How does a protein grip a surface that offers almost no charge to pair with? The site considered here, on an antibiotic biosynthesis monooxygenase family protein from Sphingopyxis, is mostly helical and rich in alanine, leucine and proline. The binder, a nanobody, has to match a largely nonpolar surface without leaving its own polar groups buried and unpaired.

Target sequence: MSHSIIWQFTVAPDNCEAFEAGYRPDGPWAALFAQAEGFIETQLLKDAEQPGVYLTIDRWASLQAFGRFKSEHAIPYAALDASFDGLAATERRIGAYHHV

Starting nanobody: QVQLQESGGGLVQAGGSLRLSCAASGRIKYIFVMGWFRQAPGKEREFVAAVNLVLGRTYNADSVKGRFTISRDNAKNTVSLQMNSLKPEDTAVYYCAAGRTFAVESVDYSYWGQGTQVTVSS

Residues are numbered sequentially along each chain, without an antibody numbering scheme. All structures and binding effects here are computed, not measured. Each mutant is compared with the template, the best design up to that point.

## Mutant 1: Arg57

Should the nanobody bind worse with phenylalanine in place of Arg57?

Result: Yes, far worse, by prediction. In the template, this CDR2 arginine hydrogen-bonds to the backbone of target Asp85. A phenyl ring cannot make that bond, which may matter in this template, but the mutant has no reliable docked structure to confirm it.

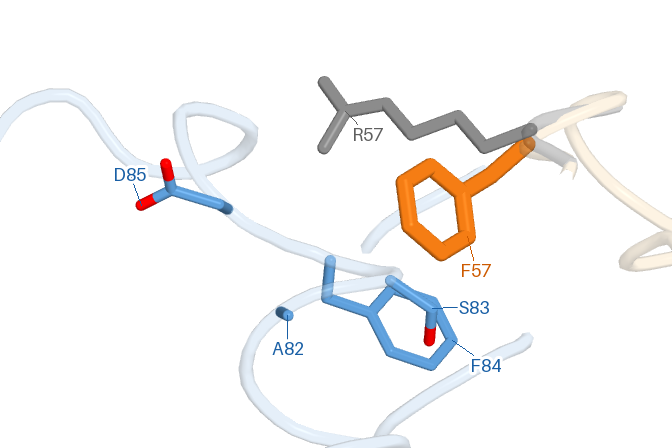
Phenylalanine (orange) in place of Arg57 (gray), overlaid on the template's pose near target Ser83 and Asp85 (blue). Each close-up shows one of several predicted models, with close polar atoms joined by dashes; a bond that most other predictions lack is treated as absent in the text.

## Mutant 2: Phe32

Is glycine in place of Phe32 harmful or helpful?

Result: Very harmful, the prediction suggests. The CDR1 ring rests on target Pro28, a favorable pairing of aromatic and proline rings. Glycine removes the side chain and may loosen the loop, and the model no longer settles on a binding mode.

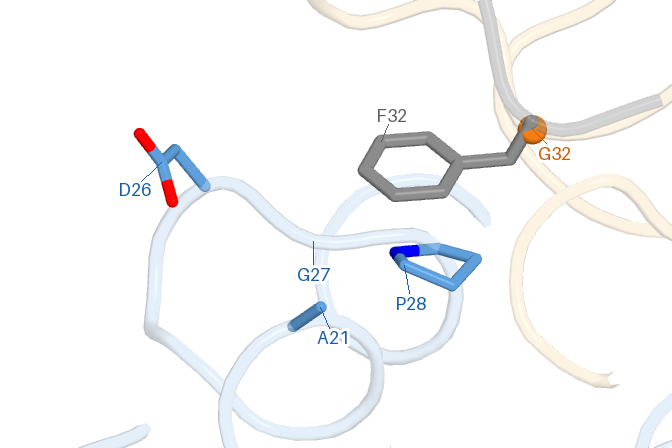
Glycine in place of Phe32, overlaid on the template's pose near target Gly27 and Pro28.

## Mutant 3: Arg57

Does isoleucine in place of Arg57 make the association less stable?

Result: Yes, the computed association is much less stable. Isoleucine, like phenylalanine, cannot donate the side-chain hydrogen bond to target Asp85. The mutant's placement is uncertain, so that cause is only a possibility.

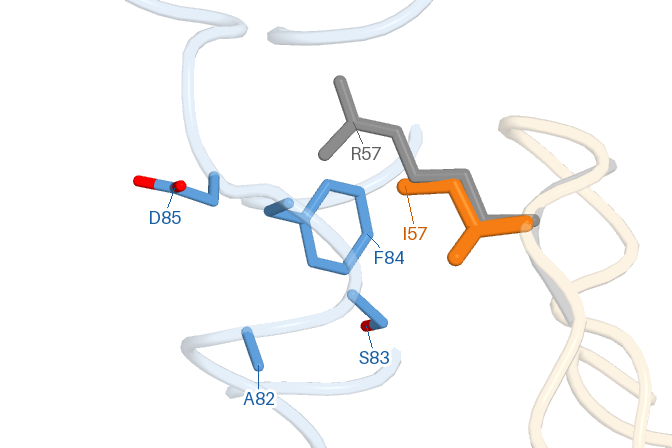
Isoleucine in place of Arg57, overlaid on the template's pose near target Ser83 and Asp85.

## Mutant 4: Ala103

Is a mutant with lysine in place of Ala103 going to bind worse?

Result: Yes, it is expected to bind far worse. This CDR3 alanine has no consistent contact with the target, and the mutant cannot be placed reliably, so contacts offer no explanation. A long, charged side chain may be hard to accommodate here.

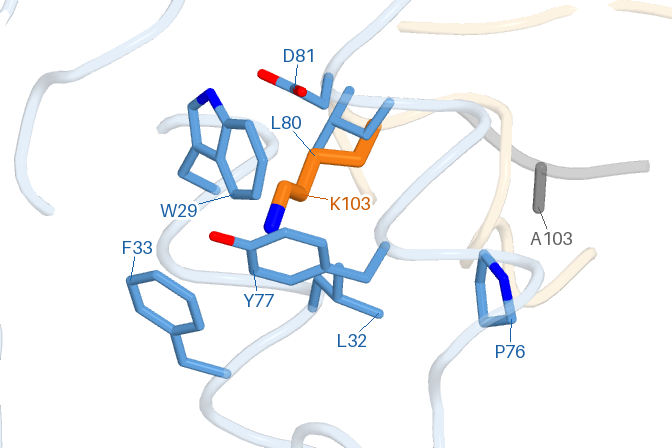
Lysine in place of Ala103, overlaid on the template's pose near target Leu32, Pro76 and Leu80.

## Mutant 5: Thr101

Should methionine in place of Thr101 give weaker binding than the template?

Result: Yes, much weaker in the model. This CDR3 threonine both touches target Pro28 and hydrogen-bonds to its backbone. Methionine is longer and lacks a hydroxyl, and either difference could explain why no dependable complex emerges.

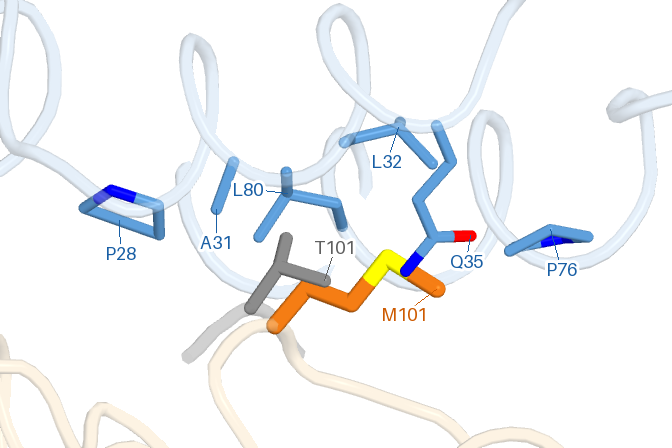
Methionine in place of Thr101, with target Pro28, Ala31 and Leu32.

## Mutant 6: Phe102

Does valine in place of Phe102 help or harm?

Result: It does great harm to predicted binding. The CDR3 ring lies across target Ala79, Leu80 and Ser83, spanning a turn of helix. Valine is probably too small to cover that patch, and the mutant's position is left unresolved.

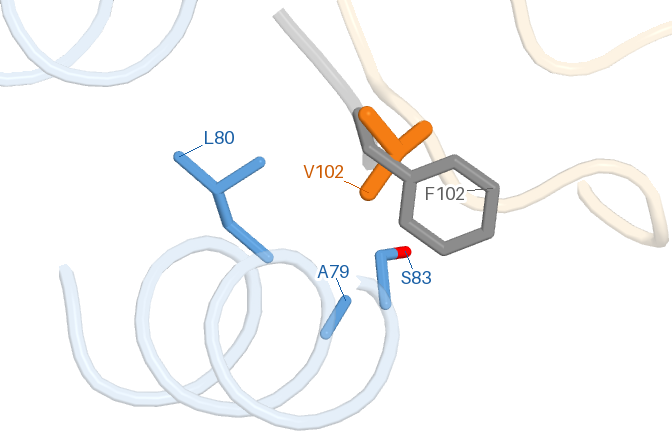
Valine in place of Phe102, with target Ala79, Leu80 and Ser83.

## Mutant 7: Thr101

Is the complex less stable with arginine in place of Thr101?

Result: Yes, far less stable, as modelled. Threonine's close fit at target Pro28 gives way to no clear binding mode. Arginine can donate hydrogen bonds but, like methionine, is long, which suggests that this position needs a compact residue.

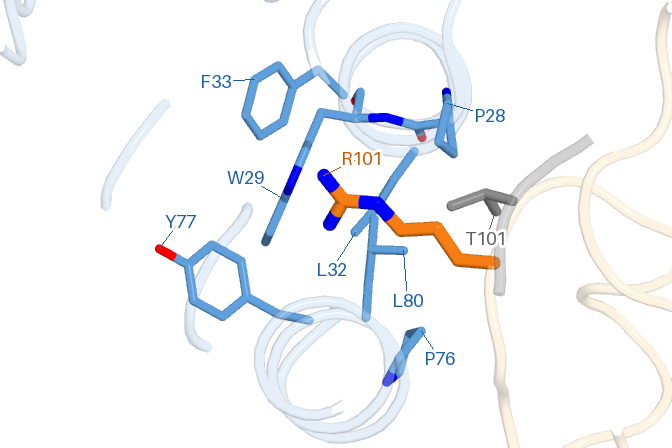
Arginine in place of Thr101, overlaid on the template's pose near target Pro28, Leu32 and Leu80.

## Mutant 8: Leu55

Is valine in place of Leu55 going to weaken binding?

Result: No, predicted binding improves. In CDR2, leucine touches target Phe84, whereas valine touches both Phe84 and Leu87. The binder's Asn52 also gains contact with target Phe84, and its Arg57 with target Ser83, so the shorter side chain may let the loop sit closer. This mutant becomes the template.

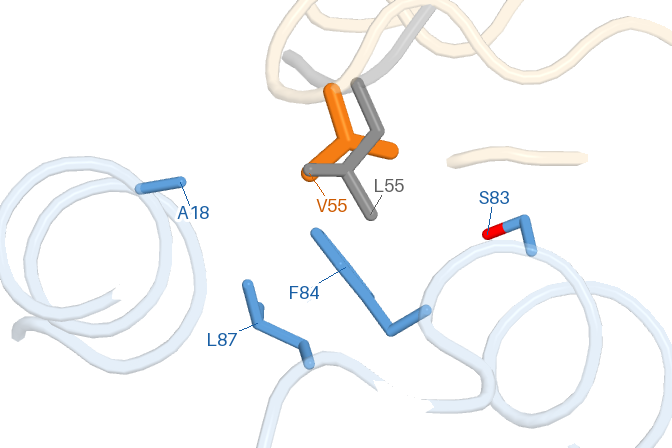
Valine in place of Leu55, with target Phe84 and Leu87.

## Mutant 9: Arg100

Should we expect worse binding with tryptophan in place of Arg100?

Result: Yes, the predicted loss is large. This CDR3 arginine only grazes target Pro28 and Ala31, too little to account for the result. The rigid, bulky indole may disturb the loop, but there is no trustworthy mutant complex to inspect.

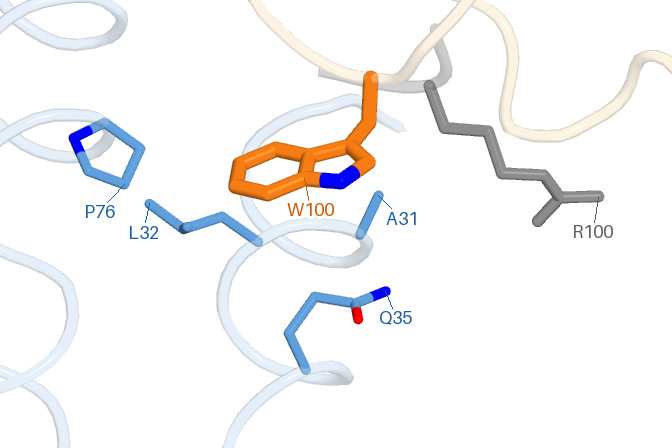
Tryptophan in place of Arg100, with target Ala31, Leu32 and Gln35.

## Mutant 10: Phe32

Is threonine in place of Phe32 helpful or harmful?

Result: Very harmful, according to the computation. The template's ring covers target Gly27 and Pro28. Small, polar threonine presumably cannot supply that flat face, and the mutant finds no convincing position on the target.

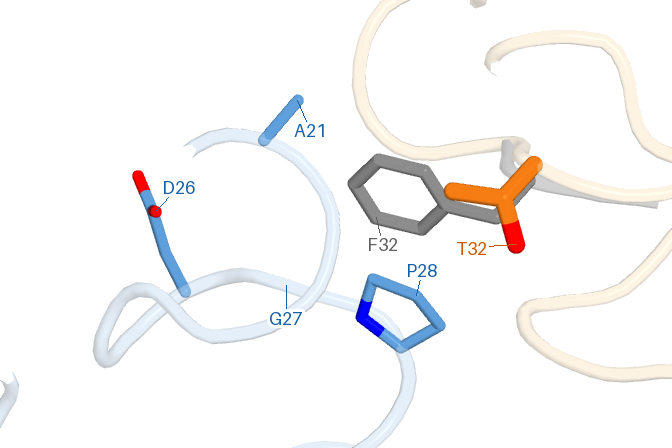
Threonine in place of Phe32, overlaid on the template's pose near target Gly27 and Pro28.

## Mutant 11: Val54

Does isoleucine in place of Val54 destabilize the association?

Result: No, the modelled association becomes much more stable. Isoleucine keeps this CDR2 valine's contacts with target Ala18, Ala21 and Phe84, and also reaches Pro28. Its extra carbon probably fills a nonpolar gap while preserving the branched shape. The mutation is carried forward with Val55.

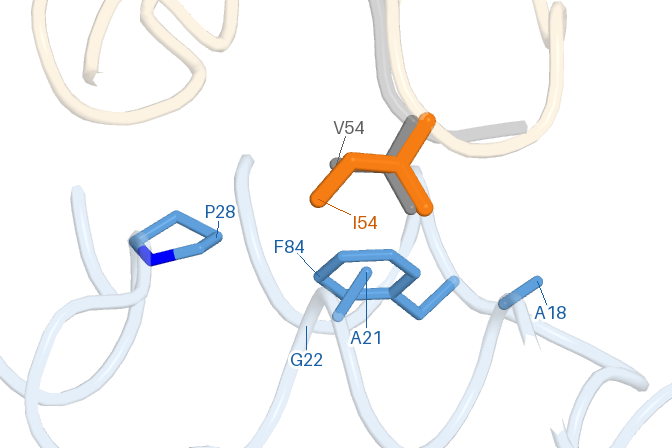
Isoleucine in place of Val54, with target Ala18, Ala21, Pro28 and Phe84.

## Mutant 12: Arg57

On the present template, is phenylalanine in place of Arg57 going to make binding worse?

Result: No, it is predicted to make it better. Arginine here touches target Ser83 and hydrogen-bonds to the backbone of Ala82, Ser83 and Asp85. Phenylalanine gives up those bonds and lies against Ala82 and Ser83. It joins the template.

The same mutation fares very badly in the starting design, so those hydrogen bonds cannot be essential in every setting. Ile54 and Val55 may seat CDR2 well enough for the ring to pay off, though their separate contributions are unknown.

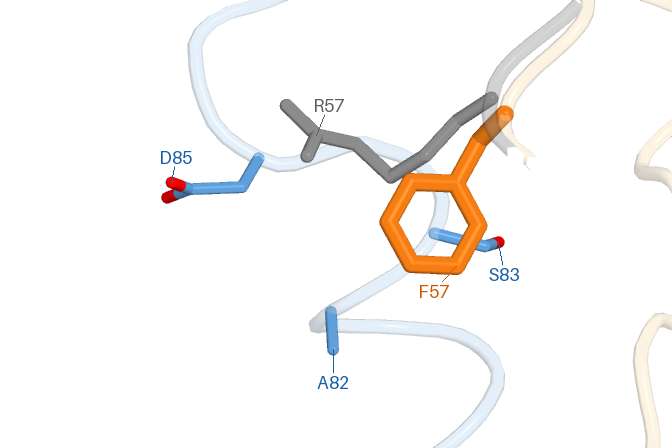
Phenylalanine in place of Arg57, with target Ala82, Ser83 and Asp85.

## Mutant 13: Phe102

Should isoleucine in place of Phe102 leave the nanobody binding worse?

Result: Yes, far worse in the prediction. Isoleucine keeps target Ala79 and Leu80 but loses Ser83, and the binder's Glu105 leaves target Ile75. New contacts do not compensate: binder Tyr59 meets target Ala79, Phe32 meets target Asp26, and Arg100 hydrogen-bonds to the Asp26 backbone. The nanobody seems to shift without the ring.

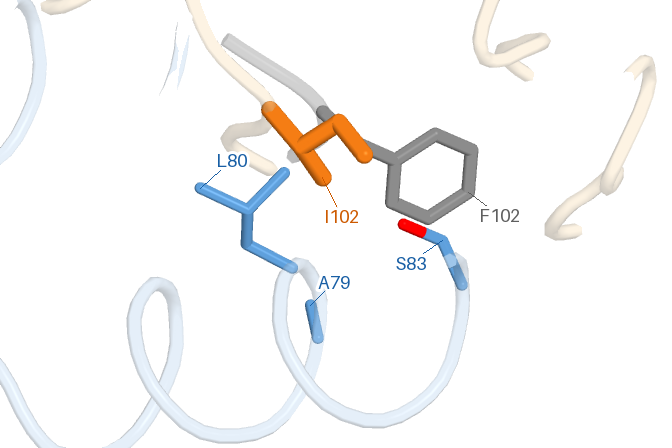
Isoleucine in place of Phe102, with target Ala79, Leu80 and Ser83.

## Mutant 14: Glu105

Does proline in place of Glu105 harm or help?

Result: It harms computed binding severely. This CDR3 glutamate leans on target Ile75, while the mutant has no well-defined docking. Proline restricts the backbone and removes its amide hydrogen, so loop distortion may matter as much as the contact.

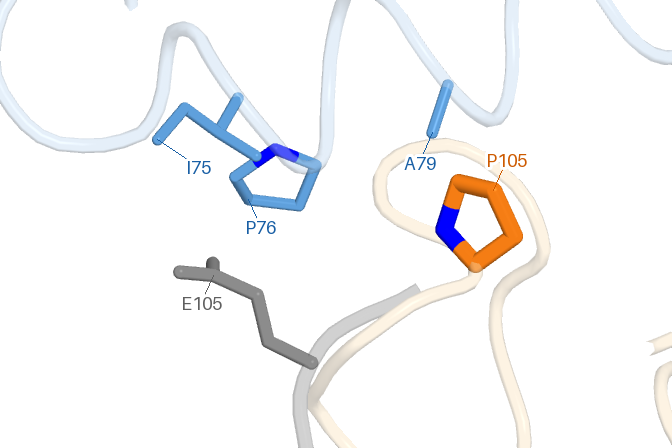
Proline in place of Glu105, overlaid on the template's pose near target Ile75, Pro76 and Ala79.

## Mutant 15: Phe102

Does histidine in place of Phe102 make the complex less stable?

Result: Yes, predicted stability falls sharply. Histidine still touches target Ala79 and Leu80 but misses Ser83. Aromaticity alone seems insufficient when the ring is smaller and more polar.

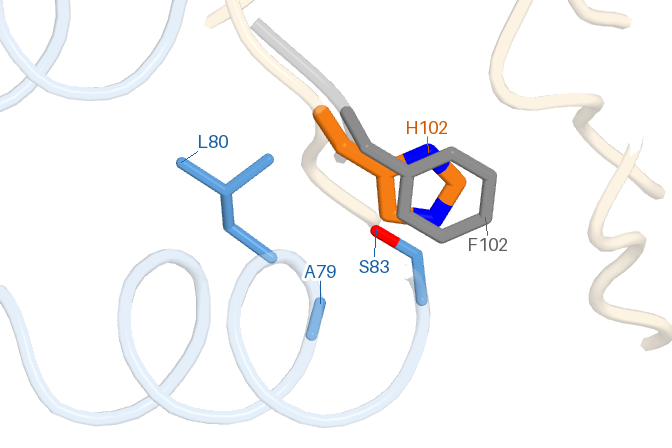
Histidine in place of Phe102, with target Ala79, Leu80 and Ser83.

## Mutant 16: Phe102

Is the nanobody going to bind worse with leucine in place of Phe102?

Result: Yes, it is modelled as binding far worse. Again target Ala79 and Leu80 stay in contact and Ser83 does not. Binder Phe32 gains target Asp26, but Arg100 loses target Ala31 and Glu105 loses target Ile75. Hydrophobicity apparently cannot replace phenylalanine's reach and flat shape.

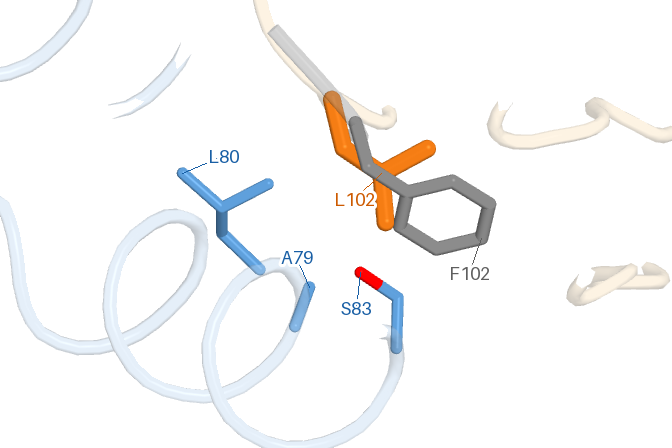
Leucine in place of Phe102, with target Ala79, Leu80 and Ser83.

## Mutant 17: Asn52

Should leucine in place of Asn52 weaken binding relative to the template?

Result: Yes, greatly, by prediction. This CDR2 asparagine hydrogen-bonds to target Ser83 and touches Ser83 and Phe84. Leucine touches Leu80 and Phe84 but makes no such bond.

Other contacts rearrange. Binder Val55 trades target Leu87 for Ser83, Phe57 gains target Ala79, Thr101 takes over target Ala31 from Arg100, and Phe102 loses target Leu80. The hydrogen bond probably helps keep the loops aligned on the helix.

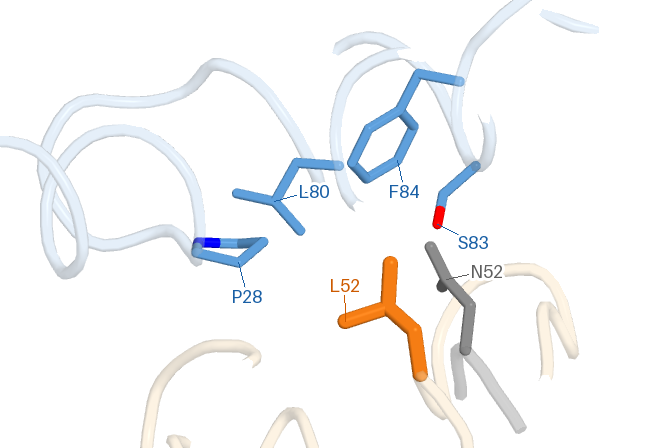
Leucine in place of Asn52, with target Leu80, Ser83 and Phe84.

## Mutant 18: Phe32

Is methionine in place of Phe32 harmful or helpful?

Result: Very harmful, the model indicates. Phenylalanine lies on target Gly27 and Pro28, whereas the mutant yields no credible complex. Methionine is large and nonpolar but flexible. Taken with glycine and threonine, it suggests that the rigid ring is what counts.

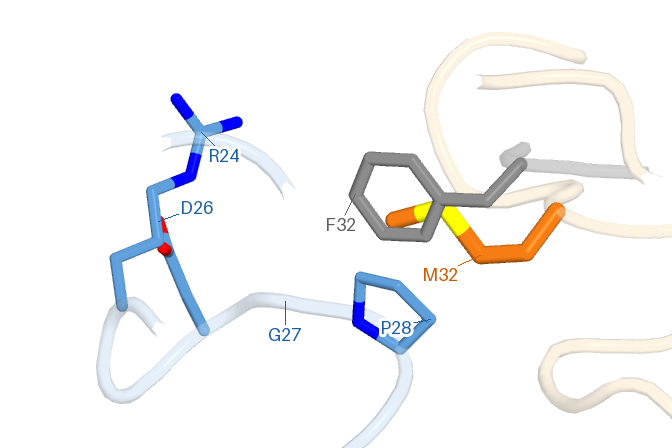
Methionine in place of Phe32, with target Asp26, Gly27 and Pro28.

## What the target wants

The best design is mutant 12, with isoleucine in place of Val54, valine in place of Leu55 and phenylalanine in place of Arg57. It is predicted to bind far better than the starting nanobody, and its interface is modelled with confidence.

Final nanobody: QVQLQESGGGLVQAGGSLRLSCAASGRIKYIFVMGWFRQAPGKEREFVAAVNLIVGFTYNADSVKGRFTISRDNAKNTVSLQMNSLKPEDTAVYYCAAGRTFAVESVDYSYWGQGTQVTVSS

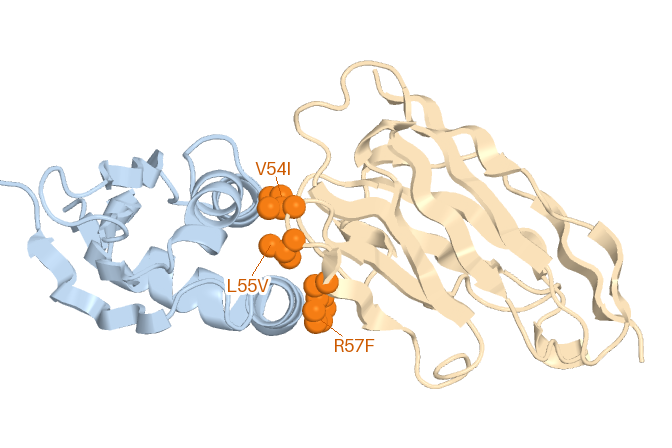
The final complex, with the target pale blue, the binder pale orange and the mutated side chains as orange spheres.

The predictions favor closely fitted nonpolar side chains in CDR2. Isoleucine at binder position 54 bridges target Ala18, Ala21, Pro28 and Phe84, while the shorter valine at 55 meets target Phe84 and Leu87. Phenylalanine at 57 suits target Ala82 and Ser83, but is favored only in the design that already has both of those neighbors.

They also favor keeping two binder rings, Phe32 on target Gly27 and Pro28, and Phe102 across target Ala79, Leu80 and Ser83. Small polar residues complete the fit: binder Asn52 hydrogen-bonds to target Ser83, and Thr101 to the backbone of target Pro28.

The changes to avoid, by these predictions, are nonaromatic or smaller replacements for those rings, leucine at 52, long side chains at 101, lysine at 103, tryptophan at 100 and proline at 105. The last three show that even a position with little or no target contact can be costly to change.